Client: The target is an AlpA family phage regulatory protein from Bradyrhizobium.

Target sequence: MLEMDDTRKGPRRMLRIEQVLELVPVGRTTLMRMIERKEFPSGHFISPNKRVWYEDEIELWQGSLPAESRRKKSAQRRAKAGQLR

Starting nanobody, numbered sequentially along the chain: QVQLVESGGGSAQPGGSLRLSCAVSGSDARIWIAGWFRQAPGKQRELVARIRAIDDDTNYADSVKGRFTISRDNGWNTVYLQSNSLKPEDSAVYYCNVLATDSSGNYLGGYWGQGTQVTVSS

This is the structural model for those sequences.
Amino acid sequence: MLEMDDTRKGPRRMLRIEQVLELVPVGRTTLMRMIERKEFPSGHFISPNKRVWYEDEIELWQGSLPAESRRKKSAQRRAKAGQLR
Amino acid sequence: QVQLVESGGGSAQPGGSLRLSCAVSGSDARIWIAGWFRQAPGKQRELVARIRAIDDDTNYADSVKGRFTISRDNGWNTVYLQSNSLKPEDSAVYYCNVLATDSSGNYLGGYWGQGTQVTVSS
């Protein structure tokens, strides 16, 4: 394996929302609600209408998902009835 | 600007302990989620431990469970990794990584420290 020791250095990989949703398998509306609730990184705008995330931001956020996230599924199921607003 | 200052690395004997610190500075920055990653030569970076500031919920890589403890101080923007029962395979550069918000909870970004070397003699 050729690991680049400088992966942390240099340009950080940016992801568009479609790529984020591949890594974080929720609906787009759910992701936007999570951002609104400050439960997910809101990302960065590279232009007024283009939101991106650094891949390493997603990595740390994913690593913060504890077993308690499964208990939050019940709360998310209750909220799911309003998901299409 | 947001800056991370890492300290506490160094050399240890097998079975020894080190405490890594990562202080987040910036007039308005607060820790939302913080973690320690490590990377040994020729290996991929791995998440070792992370903590969520809102509830101090923690998670650990299986390789360090029961030996390492992540914590943070009471609102002073510092995260720690207490590394006990150190093994030679724990030798790596350890990086602090922080998702930060301002005092109002608005996301600022994700930030990395420059890394601190931990060396456990074989």

Consultant: All the structures and binding outcomes here are computed predictions, not measurements.

Client: What does Y107Q do, in the binder's CDR3?

Consultant: This variant is predicted to bind much more weakly. Y107 lies against target P41, S42 and E57 and hydrogen bonds to E57. With glutamine, no reliable pose emerges, perhaps because it lacks the ring's broad packing surface.

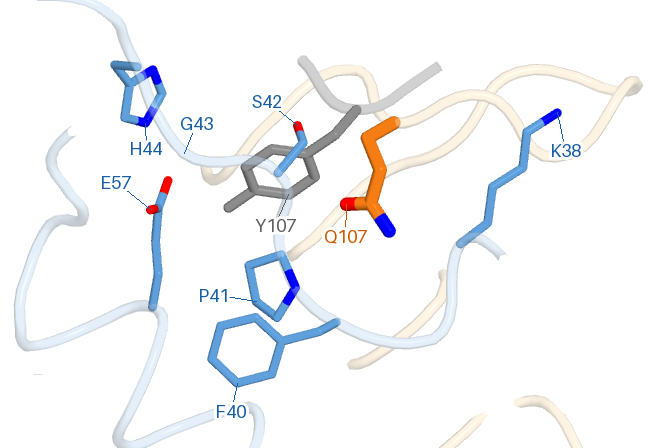
Y107Q near target P41, S42 and E57, with the old side chain gray, the new one orange and target residues blue. Throughout, dashed lines are the polar contacts of just the one model drawn; a bond that most other predictions lack is treated as absent in the text.

Client: And G110N, further along that loop?

Consultant: It is expected to hurt badly. The backbone of G110 hydrogen bonds to target R12 and E57, whereas the variant has no dependable placement. That close approach may leave little room for a side chain.

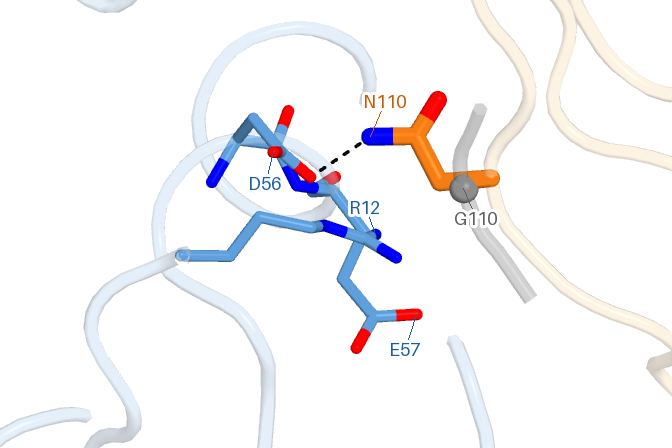
G110N beside target R12, D56 and E57.

Client: How about W32Q in CDR1 with T101E in CDR3?

Consultant: The pair is expected to make a far weaker binder, with no clear docking position. W32 rests on target E39, F40, P41 and W61, while T101 has no consistent contact. Losing a large ring from that mostly nonpolar patch is the likelier cause, but neither substitution appears alone.

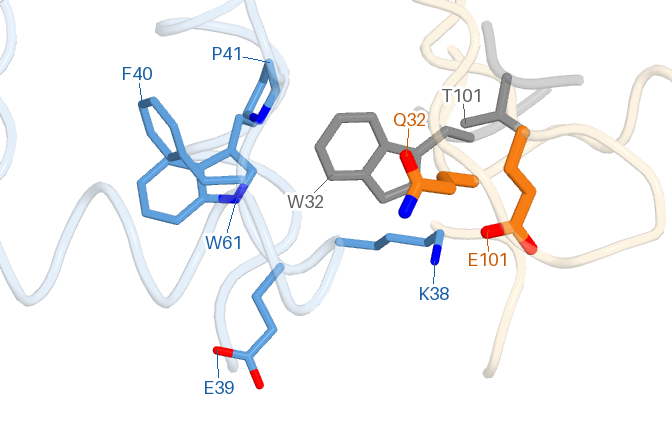
W32Q and T101E with target K38, E39, F40, P41 and W61.

Client: What about G109Q in CDR3?

Consultant: The prediction is much weaker binding. G109 only grazes target H44 and E57, yet glutamine leaves the pose uncertain. Those slight contacts explain little; the loop may rely on glycine's flexibility.

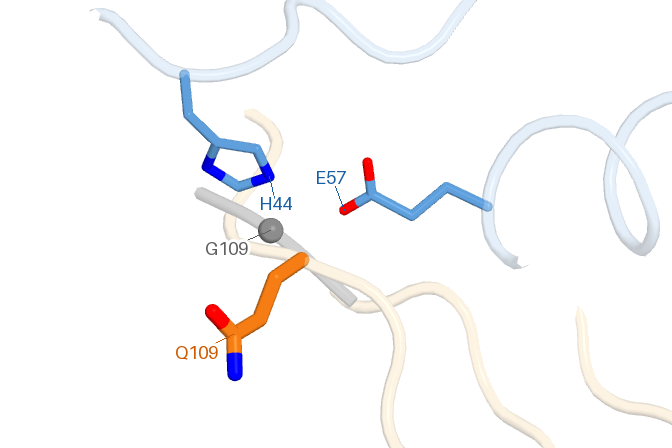
G109Q next to target H44 and E57.

Client: Suppose CDR3 takes Y107W and L108I together?

Consultant: That is predicted to be harmful. W107 still lies on target P41 and E57, adds H44 and bonds to the G43 backbone, but gives up the S42 contact and the hydrogen bond to E57. Binder position 108 loses its faint touch on H44, and binder R50 gains bonds to the target backbone at E59 and L60. Tryptophan may be an imperfect substitute, though I108 could share the blame.

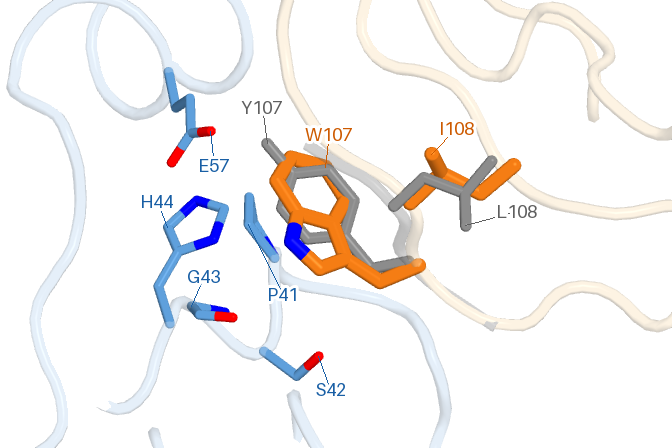
Y107W and L108I near target P41, G43, H44 and E57.

Client: What happens with R50N in CDR2 plus L108S in CDR3?

Consultant: This variant is predicted to bind more tightly and becomes the running best. Like arginine, N50 bonds to the backbone of target G63 and touches S64, while S108 loses the light contact with H44. Binder N59 gains a bond to the G63 backbone, and binder R52 trades its bond to S64 for packing. Binder Y95 loses target R8, and G110 loses target R12. A shorter residue may fit better at 50, but this variant cannot separate the substitutions.

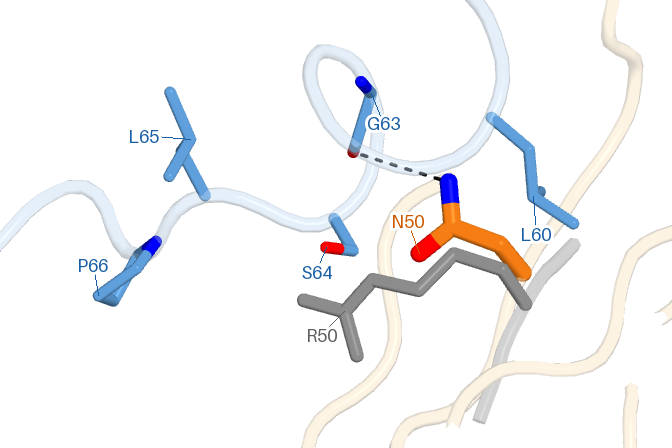
R50N beside target G63, S64 and L65.

Client: Building on that, what does Y107F do?

Consultant: Much weaker binding is expected. Removing the hydroxyl removes the side chain's bond to target E57. The pose shifts, with F107 against target K38 and its backbone bonded to S42, and binder S104 loses its bond to K38. The hydroxyl seems to help hold the ring in place.

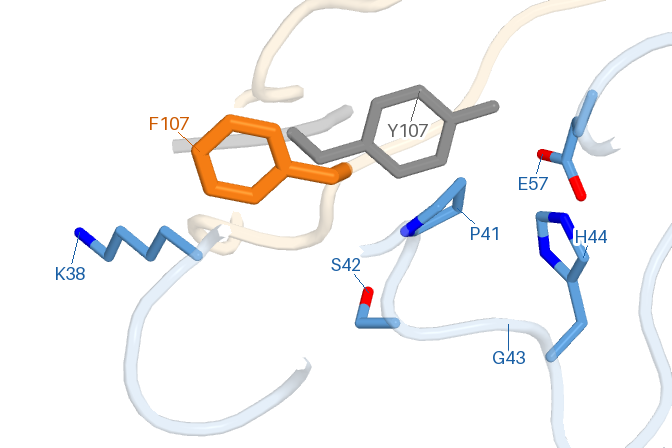
Y107F among target K38, P41, S42 and E57.

Client: And N50R, restoring arginine while keeping S108?

Consultant: It is predicted to be very harmful. R50 touches target G63 without asparagine's hydrogen bond, and the binder shifts. Despite new contacts elsewhere, binder N59 loses its bond to G63 and binder I33 leaves target W61. With S108 present, then, the predictions prefer asparagine, possibly because arginine is too long for a close fit.

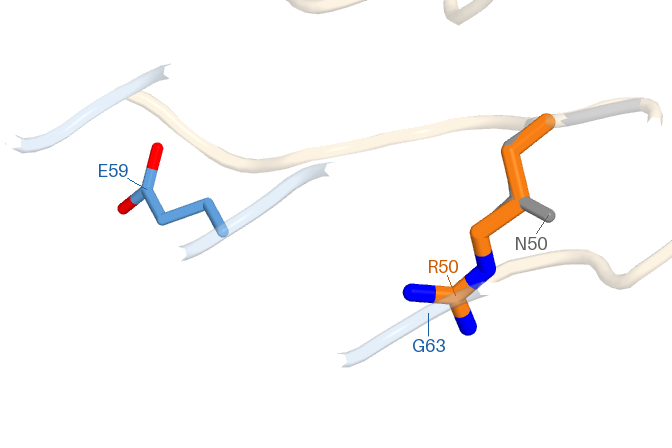
N50R near target E59 and G63, with the old binder superimposed on the variant.

Client: What of D57H in the binder's CDR2?

Consultant: This one is expected to be a stronger binder, and it becomes the running best, keeping N50 and S108. Aspartate only brushes target P66, whereas histidine packs against it, and binder N59 adds a bond to the backbone of target L65. A flat ring plausibly suits proline better than a small charged group does.

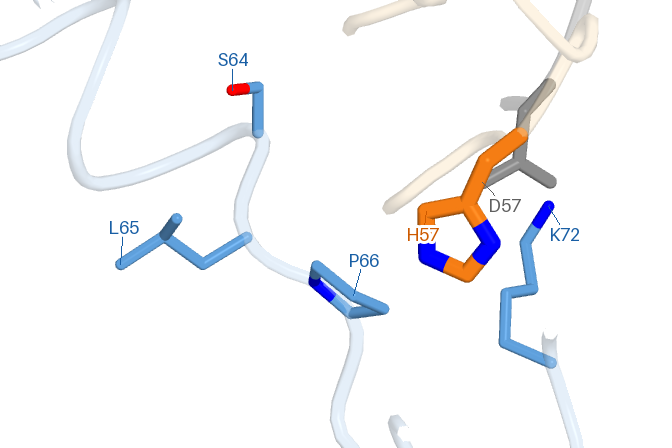
D57H with target S64, L65, P66 and K72.

Client: How does Y107N fare in that design?

Consultant: It is predicted to bind far more weakly. Tyrosine's packing and its bond to target E57 give way to backbone bonding with S42. As the pose moves, binder S104 and G110 lose their bonds to target K38 and E57. Polarity alone apparently cannot replace a ring that also carries a hydroxyl.

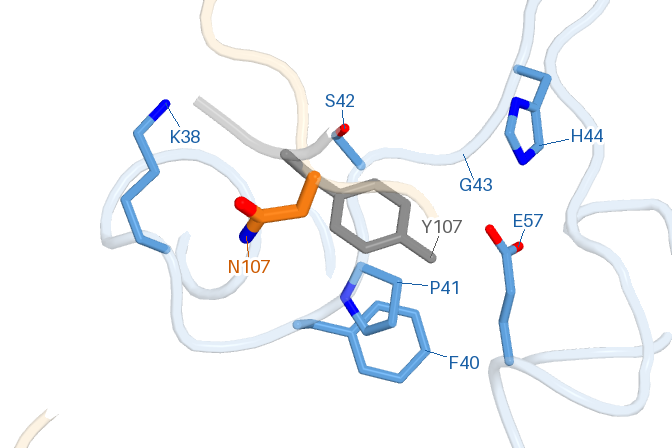
Y107N near target P41, S42 and E57.

Client: What about D55Q in CDR2 with G105K in CDR3?

Consultant: Together they are expected to hurt considerably. Binder position 55 has no stable contact either way, and 105 only skims target K38 before and after. The pose shifts, bringing binder Y107 onto K38, while binder N59, N97 and S104 lose contacts with target L65, L60 and K38 respectively. Lysine beside lysine may be unfavorable, but the cause is unresolved.

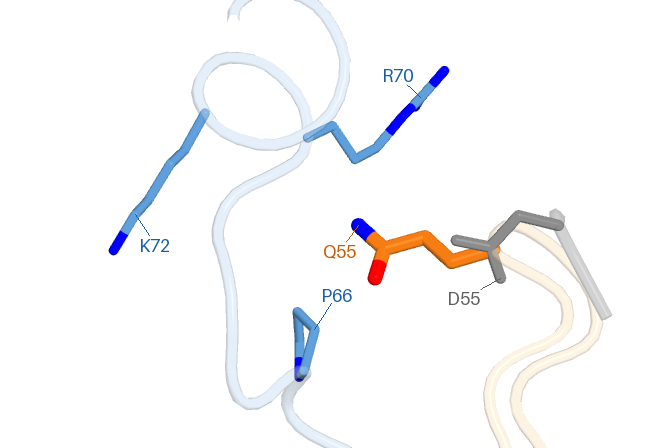
D55Q with target P66, R70 and K72.

Client: And I33L in CDR1?

Consultant: The variant is expected to be a much weaker binder. I33 nestles against target L60, W61 and S64, and leucine yields no trustworthy pose. The two are equal in size and similarly nonpolar, so the position of the branch probably matters.

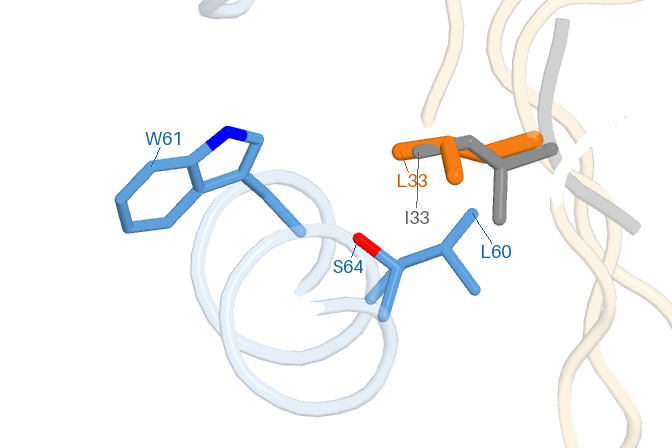
I33L against target L60, W61 and S64.

Client: What does G35F do, at the end of CDR1?

Consultant: Predicted binding is far weaker. Glycine hardly reaches target L60, while phenylalanine contacts L60, G63 and S64, but in a different pose. The ring presumably cannot fit the original arrangement, so added contact need not mean a better interface.

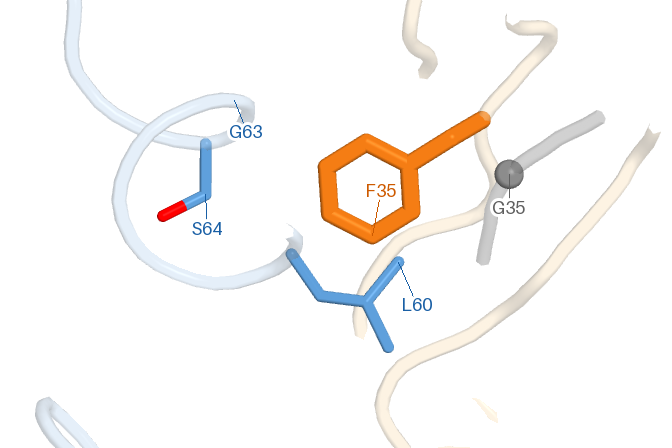
G35F near target L60, G63 and S64.

Client: How about A53W in CDR2?

Consultant: It is predicted to do substantial harm. Alanine just grazes target K80, and tryptophan finds no lasting partner. CDR3 gains contacts with target P41 and K38, but binder N59 loses its bonds to the S64 and L65 backbone, and binder N97 leaves target L60. The bulk may disturb CDR2 indirectly.

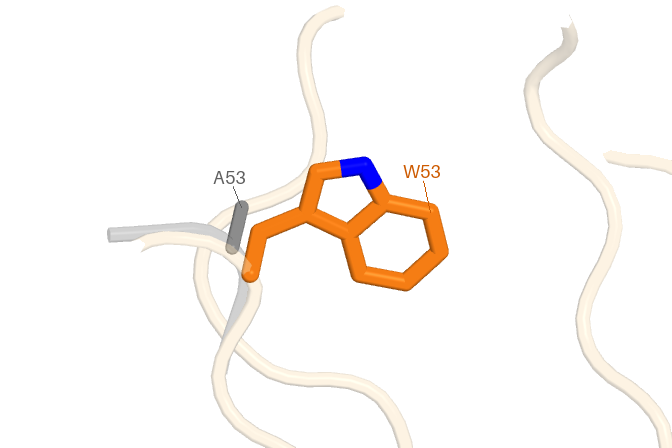
A53W, with no target residue close enough to be drawn.

Client: And N50T in CDR2?

Consultant: Threonine is expected to help, and this variant becomes the running best. It keeps the bond to the backbone of target G63 and the packing on S64, while binder F37 loses contact with target L60. The contacts do not explain the gain, though it fits a preference for a compact polar residue here.

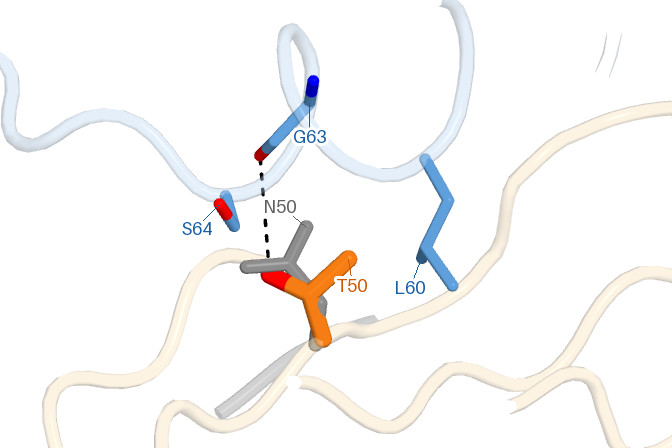
N50T beside target L60, G63 and S64.

Client: What about S104K with G109L, both in CDR3?

Consultant: The combination is predicted to bind more weakly. K104 loses serine's backbone bond to target K38. L109 makes more contact than glycine, lying on target D56, E57 and L60 and bonding to E57 through its backbone. Binder F37 regains L60 and R52 bonds to target S64, but binder R52, N97 and Y107 lose target P66, L60 and P41 respectively. Leucine may displace its neighbors, though either substitution could be responsible.

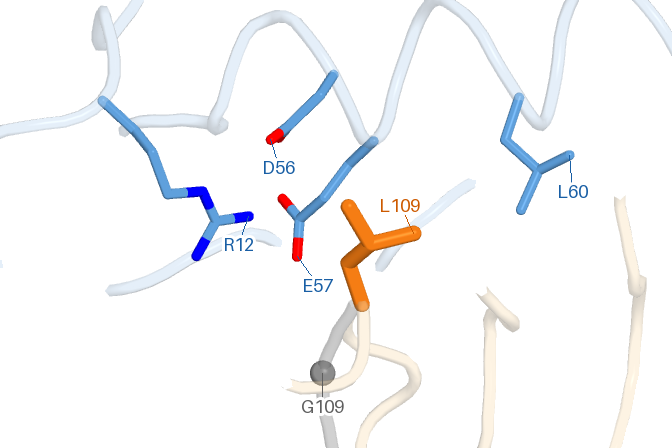
G109L near target D56, E57 and L60, with the old binder superimposed on the variant.

Client: Which design is best overall?

Consultant: The N50T variant, which differs from the start by R50T, D57H and L108S. It is predicted to bind much more tightly than the starting nanobody, with a confidently modelled interface. The contribution of L108S itself remains unknown.

Final sequence: QVQLVESGGGSAQPGGSLRLSCAVSGSDARIWIAGWFRQAPGKQRELVATIRAIDDHTNYADSVKGRFTISRDNGWNTVYLQSNSLKPEDSAVYYCNVLATDSSGNYSGGYWGQGTQVTVSS

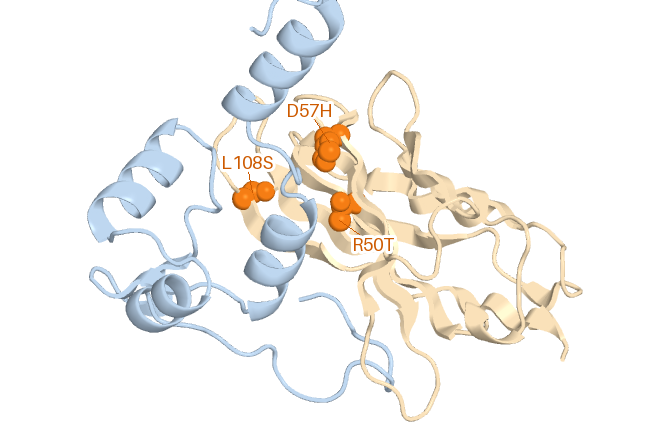
The whole final complex, with the target pale blue, the binder pale orange and side chains that differ from the start as orange spheres.

Client: So what does this target want from a binder?

Consultant: The predictions favor close nonpolar packing around target F40, P41, L60 and W61, supplied by binder W32, I33 and L99. At binder 107 they favor tyrosine, whose ring covers target P41 while its hydroxyl can bond to E57. Along target G63 to P66, they favor compact polar residues that bond to the backbone, binder T50 and N59, with the ring of H57 against the proline.

The modelled interface also includes backbone bonds from binder S104 and G110 to target K38 and E57. In the framework, R45 forms a salt bridge with target E59, and W112 rests on target M4, R8 and D56, though no variant probes either.

The predictions argue against replacing binder Y107, reshaping I33, restoring arginine at 50, or adding bulk at G35, A53, G109 and G110. Evidence against W32Q and against lysine at 104 or 105 is less certain, since each comes paired with another substitution.